# Designing a nanobody against nuclear receptor 2C2-associated protein

The target is nuclear receptor 2C2-associated protein from therian mammals, with this sequence: MTHSLVCPETVSRVSSVLNRNTRQFGKKHLFDQDEETCWNSDQGPSQWVTLEFPQLIRVSQLQIQFQGGFSSRRGCLEGSQGTQALHKIVDFYPEDNNSLQTFPIPAAEVDRLKVTFEDATDFFGRVVIYHLRVLGEKV

The binder is a 117-residue nanobody that starts as: QVQLVESGGGLVQAGGSLRLSCAASGISSSIVLAAWYRQDPGKQRALVARIFSSGYILYDDSVKGRFTISRDNAKNTVHLQMNSLKPEDTAVYYCNADFYDDDNDYWGQGTQVTVSS

With each chain numbered sequentially, the target's site comprises strand residues Val11, Arg13, Glu52, Phe53 and Asp111, loop residues Pro8, Glu9, Pro54, Gln55, Leu56, Gly82 and Thr83, and helical residues Thr22 and Lys27. Every mutation is in the binder's recognition loops, CDR1 to CDR3. All structures and outcomes here are computed, not measured.

## Round 1

Does binding survive p.Leu33Glu, p.Tyr59Gln and p.Tyr100Phe intact?

No, it is predicted to weaken sharply, so the starting design remains the running best. There, binder Leu33 in CDR1 rests on target Val11, Tyr59 in CDR2 grazes target Thr83, and Tyr100 in CDR3 meets target Pro8 and Glu9. The variant has no reliable placement, perhaps because a charged glutamate suits nonpolar valine poorly.

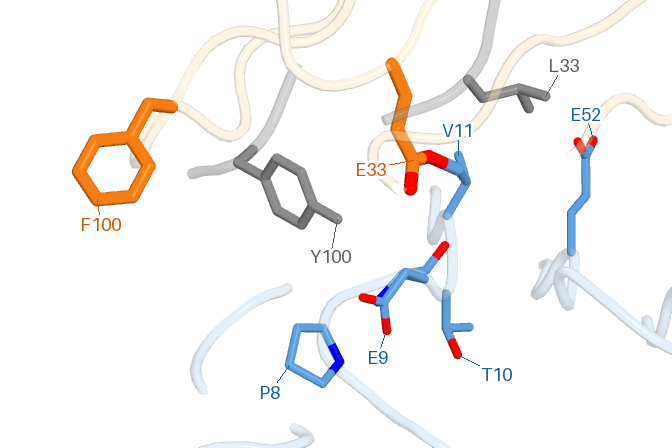
Mutations p.Leu33Glu and p.Tyr100Phe near target Pro8, Glu9 and Val11, with old side chains gray, new ones orange and target residues blue. Dashes in these pictures mark polar contacts in a single prediction; the discussion ignores those that don't recur across predictions.

## Round 2

Should I prioritize p.Ser53Leu with p.Asp105Asn when choosing which binders to make?

No, deprioritize it; predicted binding falls. Leucine at CDR2 position 53 leans more fully on target Glu9, but neutral asparagine at CDR3 position 105 gives up a salt bridge to target Arg13. Binder Asp103 also loses its hydrogen bond to target Thr22. The added packing apparently cannot repay these losses.

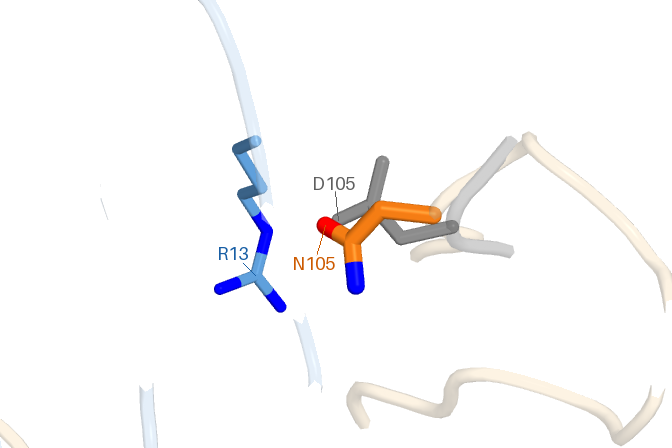
Mutation p.Asp105Asn beside target Arg13.

## Round 3

Is it true, as my colleague thinks, that the p.Phe52Glu, p.Ser53Arg and p.Asp98Ile variant binds more poorly than the running best?

Yes, predicted binding is far weaker, and the model cannot place it confidently. Binder Phe52 in CDR2 normally lies against target Glu52, Phe53 and Pro54, while Asp98 in CDR3 touches target Val11 and pairs with target Arg13. Setting acid against acid and removing that salt bridge could both hurt, whatever the new arginine offers target Glu9.

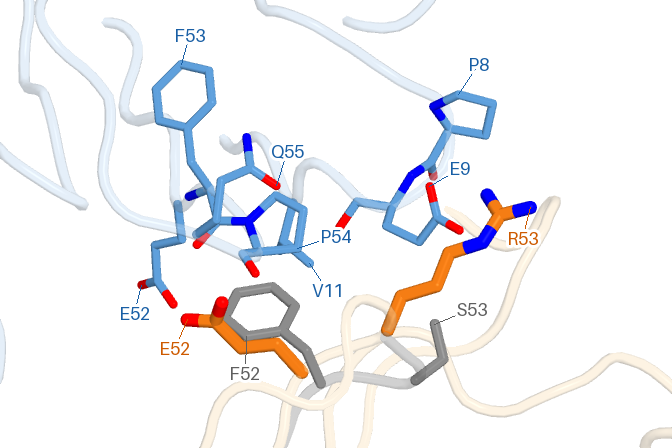
Mutations p.Phe52Glu and p.Ser53Arg, laid onto the earlier pose, near target Glu9, Glu52 and Pro54.

## Round 4

Does binding survive p.Phe52Tyr and p.Ser54Asp intact?

No, modelled binding drops steeply, leaving no dependable structure. Binder Ser54 in CDR2 hydrogen-bonds to the backbone of target Pro54. Aspartate lacks its hydroxyl and brings negative charge to an acidic neighborhood, while tyrosine adds a hydroxyl that may not fit at binder position 52. Either could be responsible.

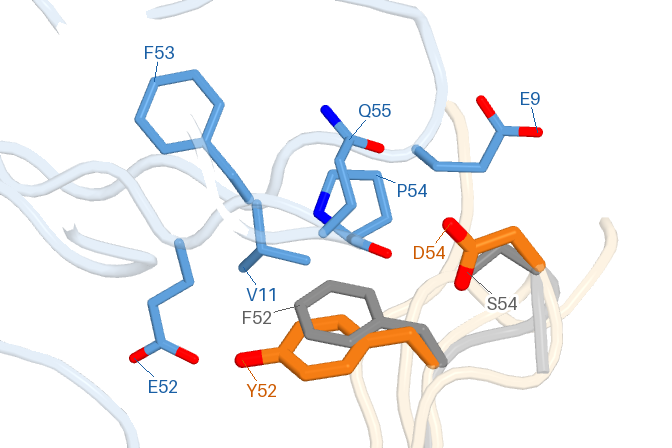
Mutations p.Phe52Tyr and p.Ser54Asp, laid onto the earlier pose, near target Glu9, Glu52 and Pro54.

## Round 5

Should I prioritize a binder carrying p.Ser54His, p.Tyr56Gln and p.Leu58Asn?

No, expected binding falls greatly. In the running best's CDR2, Tyr56 covers target Pro54, Gln55 and Asp111, hydrogen-bonding to the last, and Leu58 touches target Gly82. Glutamine cannot supply the ring's broad surface, and histidine may crowd the serine's space, but the variant's position is too uncertain to tell.

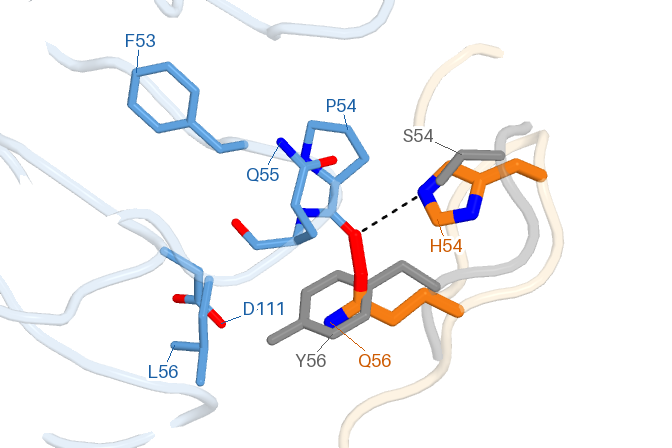
Mutations p.Tyr56Gln and p.Ser54His near target Pro54, Gln55 and Asp111.

## Round 6

My colleague thinks p.Phe52Glu with p.Asp103Asn binds more poorly than the running best. Do you agree?

Yes, the prediction is much poorer, with no trustworthy binding geometry. Glutamate again replaces the binder's aromatic ring beside target Glu52, plausibly causing repulsion. Binder Asp103 in CDR3, which contacts target Thr22 and Lys27, also loses its charge, so the blame may be shared.

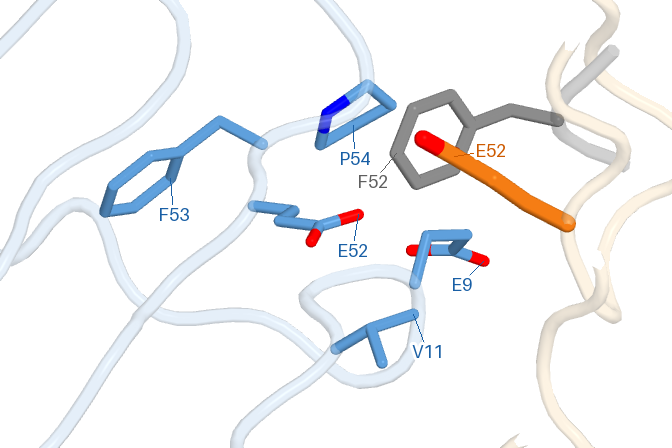
Mutation p.Phe52Glu near target Glu52, Phe53 and Pro54.

## Round 7

Does binding come through p.Phe52Tyr, p.Tyr56Ser and p.Asp103Leu intact?

No, it weakens greatly in the model, which finds no convincing complex. Serine is probably too short to keep the tyrosine's hydrogen bond to target Asp111, and leucine's side chain cannot form one with target Thr22. These changes obscure the effect of tyrosine at binder position 52.

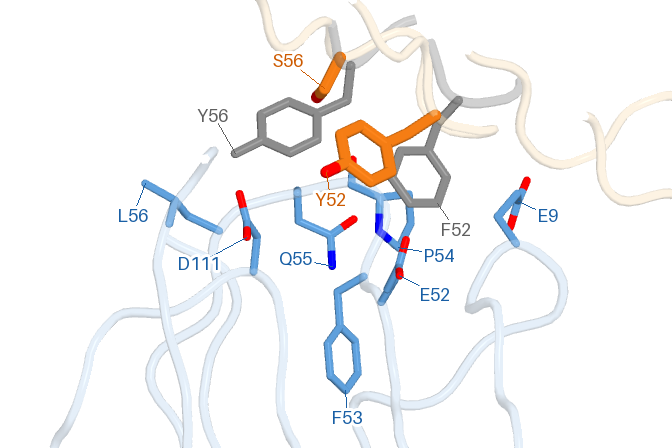
Mutations p.Phe52Tyr and p.Tyr56Ser, laid onto the earlier pose, near target Glu52, Pro54 and Asp111.

## Round 8

Should p.Leu33Tyr with p.Asp103Ser be a priority to make?

No, predicted binding falls a long way. Tyrosine may be too bulky where the binder's leucine meets target Val11, and serine removes a negative charge near target Lys27. Without a reliable structure, both explanations are tentative.

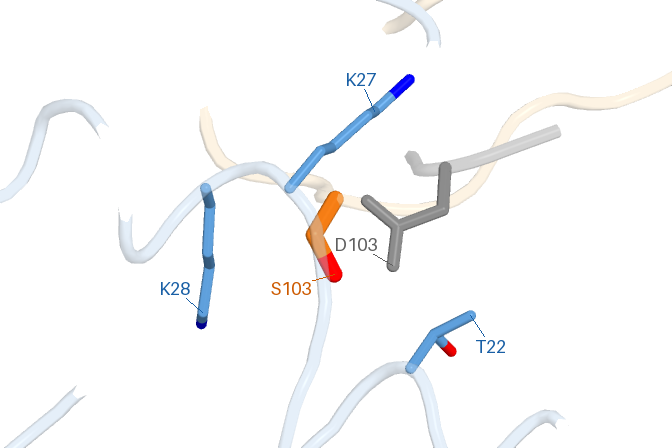
Mutation p.Asp103Ser near target Thr22, Lys27 and Lys28.

## Round 9

Is my colleague correct that p.Phe52Val with p.Asp98Ser binds more poorly than the running best?

Yes, computed binding is far weaker and the placement unresolved. Valine is hydrophobic but probably too small to span target Glu52, Phe53 and Pro54 as the ring does. Serine, meanwhile, cannot replace the aspartate's salt bridge to target Arg13.

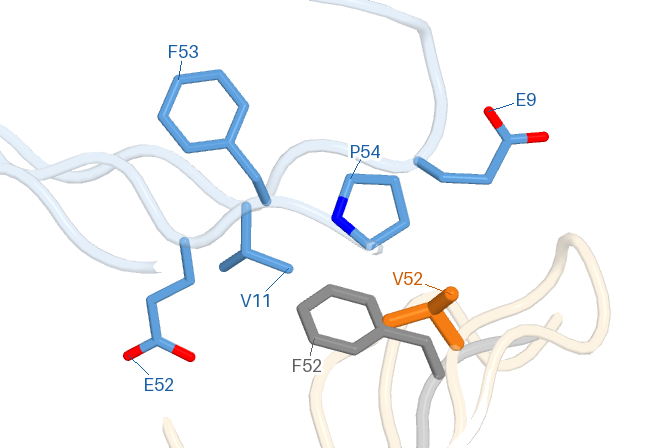
Mutation p.Phe52Val near target Glu52, Phe53 and Pro54.

## Round 10

Does binding survive p.Ser54Val and p.Asp105Glu intact?

Yes, and it is predicted to improve, so both mutations enter the running best. Binder Val54 trades serine's hydrogen bond with the target Pro54 backbone for packing against target Glu9. Binder Glu105 keeps the salt bridge to target Arg13, perhaps reaching it more comfortably with its longer chain.

Either mutation could supply the gain. It comes even though binder Val32 loses contact with target Val11, and binder Asp103 with target Thr22.

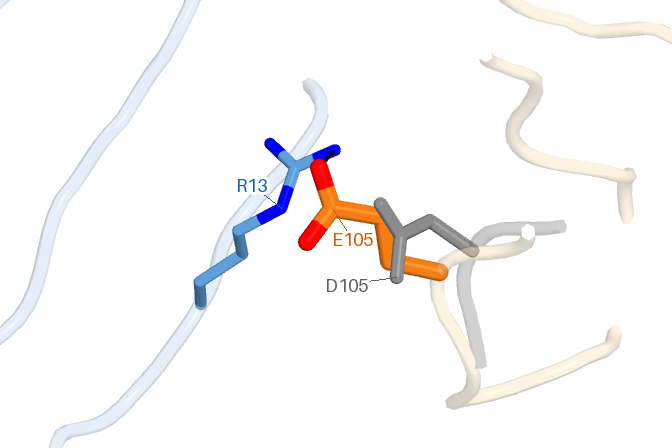
Mutation p.Asp105Glu beside target Arg13.

## Round 11

Should I prioritize adding p.Asn96Tyr and p.Glu105Asp?

No, predicted binding falls sharply. Binder Asn96 in CDR3 has no steady target contact, whereas tyrosine hydrogen-bonds to target Arg13. Binder Asp105 still pairs with that arginine but no longer lies against it, and binder Asp98 loses its salt bridge. The new bond may come at the cost of a better arrangement around the arginine.

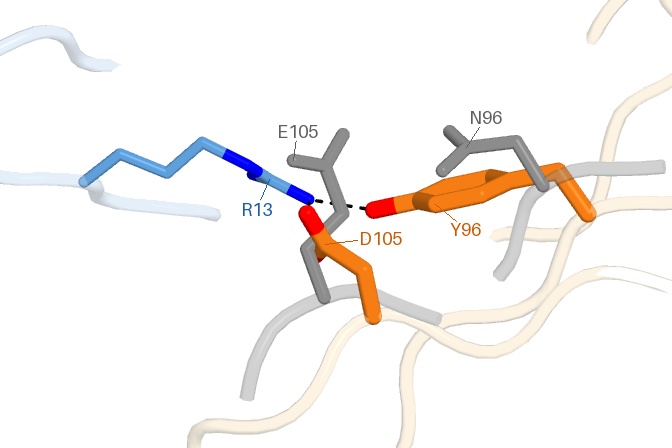
Mutations p.Glu105Asp and p.Asn96Tyr around target Arg13.

## Round 12

My colleague expects p.Tyr56Ser with p.Asp98Ala to bind more poorly than the running best. What is your opinion?

The prediction agrees: binding weakens. Binder Ser56 touches target Pro54 and hydrogen-bonds to its backbone, but misses target Gln55 and Asp111. Binder Ala98 keeps contact with target Val11 while forfeiting the salt bridge to target Arg13. A new contact between binder Asp103 and target Lys28 seems insufficient compensation.

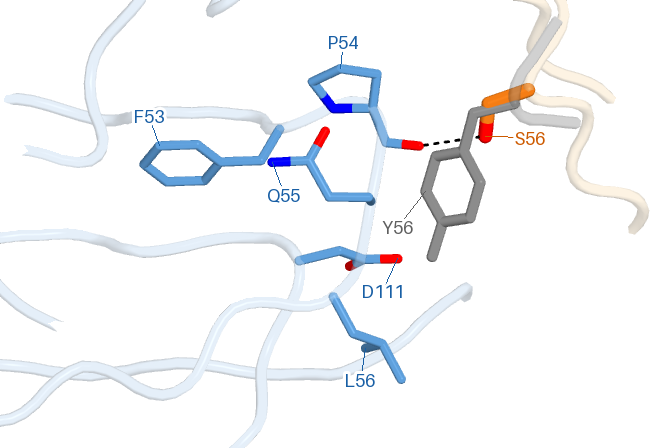
Mutation p.Tyr56Ser near target Pro54, Gln55 and Asp111.

## Round 13

Does binding withstand p.Leu33Ala, p.Tyr56Arg and p.Tyr100Phe?

No, it is expected to weaken greatly, and no credible pose emerges. Alanine may leave a gap over target Val11. Arginine could attract target Asp111 but may fit less well than tyrosine's ring. Phenylalanine also removes the hydrogen bond that binder Tyr100 makes to target Glu9 in the running best.

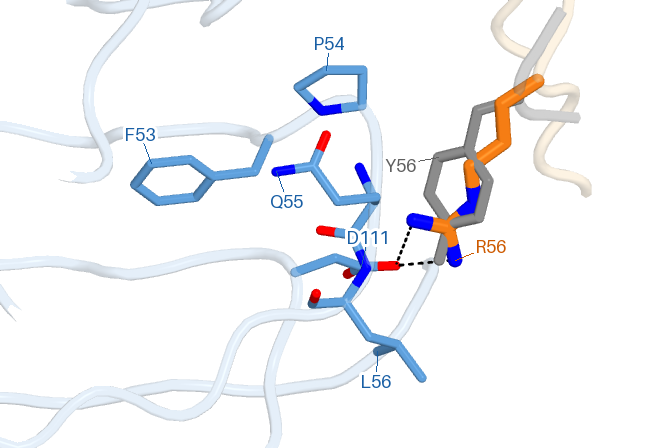
Mutation p.Tyr56Arg near target Pro54, Gln55 and Asp111.

## Round 14

Should I prioritize making the p.Leu33Trp and p.Arg50Gln variant?

No, modelled binding is far lower, with no settled orientation. Binder Arg50 in CDR2 forms salt bridges with target Glu52 and Asp111, which neutral glutamine cannot reproduce. Tryptophan may also overfill the space beside target Val11.

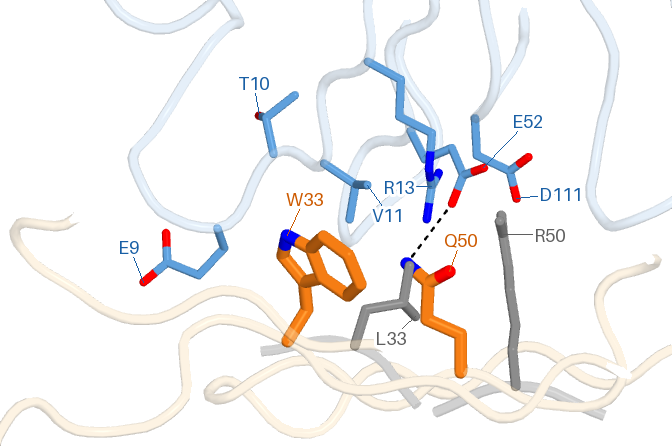
Mutations p.Arg50Gln and p.Leu33Trp near target Val11, Glu52 and Asp111.

## Round 15

Is it true, as my colleague thinks, that p.Ser53Thr with p.Tyr56Arg binds more poorly than the running best?

Yes, much more poorly by prediction, and the complex cannot be modelled with confidence. Binder Ser53 only brushes target Glu9, so losing the extensive contacts of binder Tyr56 seems the likelier cause, although branched threonine could also disturb the loop.

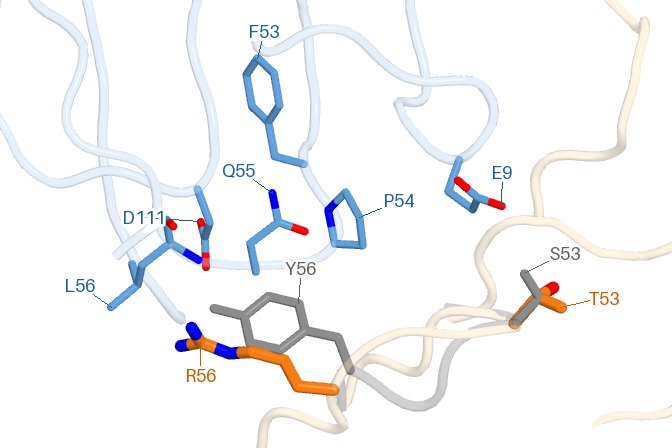
Mutations p.Tyr56Arg and p.Ser53Thr near target Glu9, Pro54 and Asp111.

## Round 16

Does binding survive p.Val54Thr, p.Leu58Asn and p.Tyr100Phe intact?

Yes, and predicted binding improves, so all three join the running best. Binder Thr54, shaped like valine but more polar, touches target Pro54 as well as Glu9. Binder Asn58 stays against target Gly82, and binder Phe100 rests on target Glu9 without the former hydrogen bond. Binder Val32 also regains target Val11.

Broader packing may explain the gain, though no mutation is isolated. The result suggests that the other mutations, more than p.Tyr100Phe, drive the losses in rounds 1 and 13.

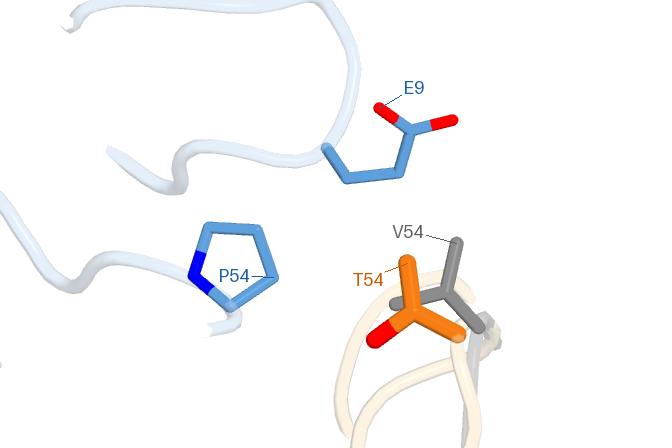
Mutation p.Val54Thr near target Glu9 and Pro54.

## Round 17

Should I give priority to p.Arg50Tyr, p.Asn58Leu and p.Asp103Glu?

No, predicted binding falls greatly, and the nanobody sits differently. Binder position 50 abandons target Glu52 and Asp111 for target Arg13, Trp48 and Thr50, hydrogen-bonding to the threonine. Binder position 58 moves from target Gly82 to Lys114, and position 103 leaves target Lys27 to skim Lys28. Losing the arginine's salt bridges may unseat the original pose.

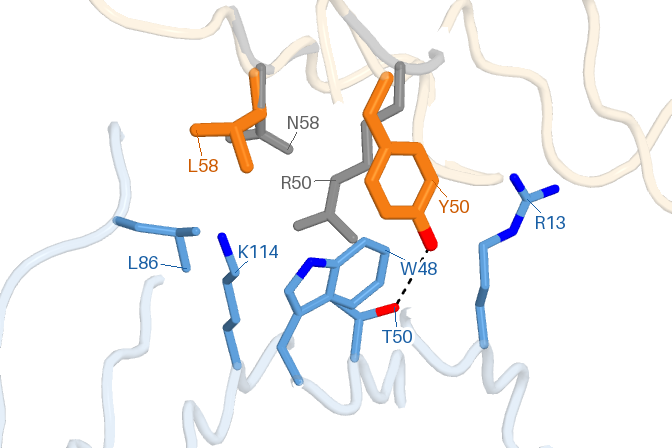
Mutations p.Arg50Tyr and p.Asn58Leu, with the old binder laid onto the new pose, near target Arg13, Trp48, Thr50 and Lys114.

## Round 18

Does p.Leu33Met with p.Arg50Asn bind more poorly than the running best, as my colleague believes?

Yes, computed binding is weaker, so neither mutation is kept. Methionine preserves the contact with target Val11, although binder Val32 loses its own. Binder Asn50 scarcely reaches target Glu52, and both salt bridges vanish. That probably outweighs a new hydrogen bond from binder Asn58 to target Asp111.

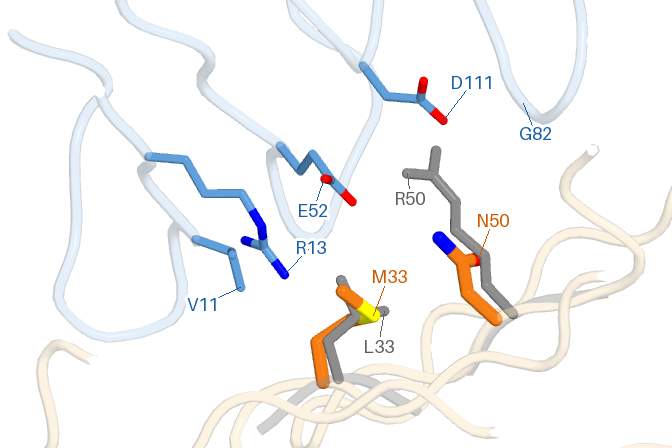
Mutations p.Leu33Met and p.Arg50Asn near target Val11, Glu52 and Asp111.

## What does this target want from a binder?

The overall best is the round 16 design, which differs from the start by p.Ser54Thr, p.Leu58Asn, p.Tyr100Phe and p.Asp105Glu. It is predicted to bind far better than the starting nanobody, through a confidently modelled interface where binder framework residues Leu47 and Asp60 also touch target Thr83.

Its sequence is: QVQLVESGGGLVQAGGSLRLSCAASGISSSIVLAAWYRQDPGKQRALVARIFSTGYINYDDSVKGRFTISRDNAKNTVHLQMNSLKPEDTAVYYCNADFFDDDNEYWGQGTQVTVSS

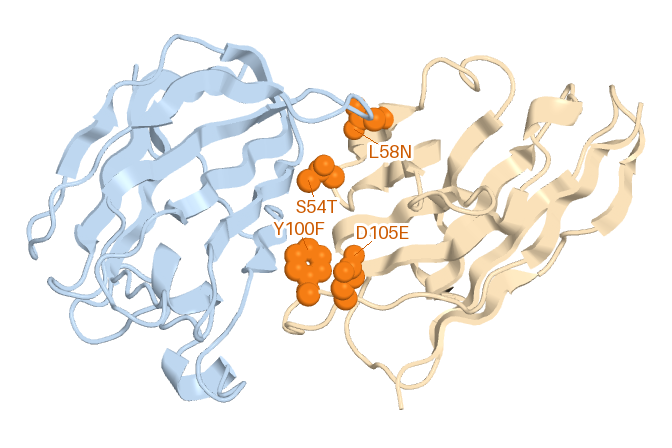
The final complex, with the target pale blue, the binder pale orange and side chains that differ from the start as orange spheres.

Because mutations always come in groups here, preferences at single positions are inferences. The predictions favor complementary charges: binder Arg50 against target Glu52 and Asp111, and binder Asp98 and Glu105 around target Arg13. They also favor the binder's aromatic Phe52 and Tyr56 around target Pro54, and a medium-sized hydrophobic side chain, as in binder Leu33, on target Val11.

There is more freedom nearby. Binder position 54 suits a small, uncharged, branched residue such as threonine or valine, position 58 accepts asparagine, and position 100 can keep its ring without the hydroxyl.

The predictions argue against neutralizing the binder's salt-bridging residues, replacing its Phe52 or Tyr56, or putting a charged, tiny or bulky residue at its position 33. Changes to binder Ser53 and Asp103 appear only in poorer designs, though their own share is unclear. A new hydrogen bond is not expected to make up for a lost salt bridge at this site.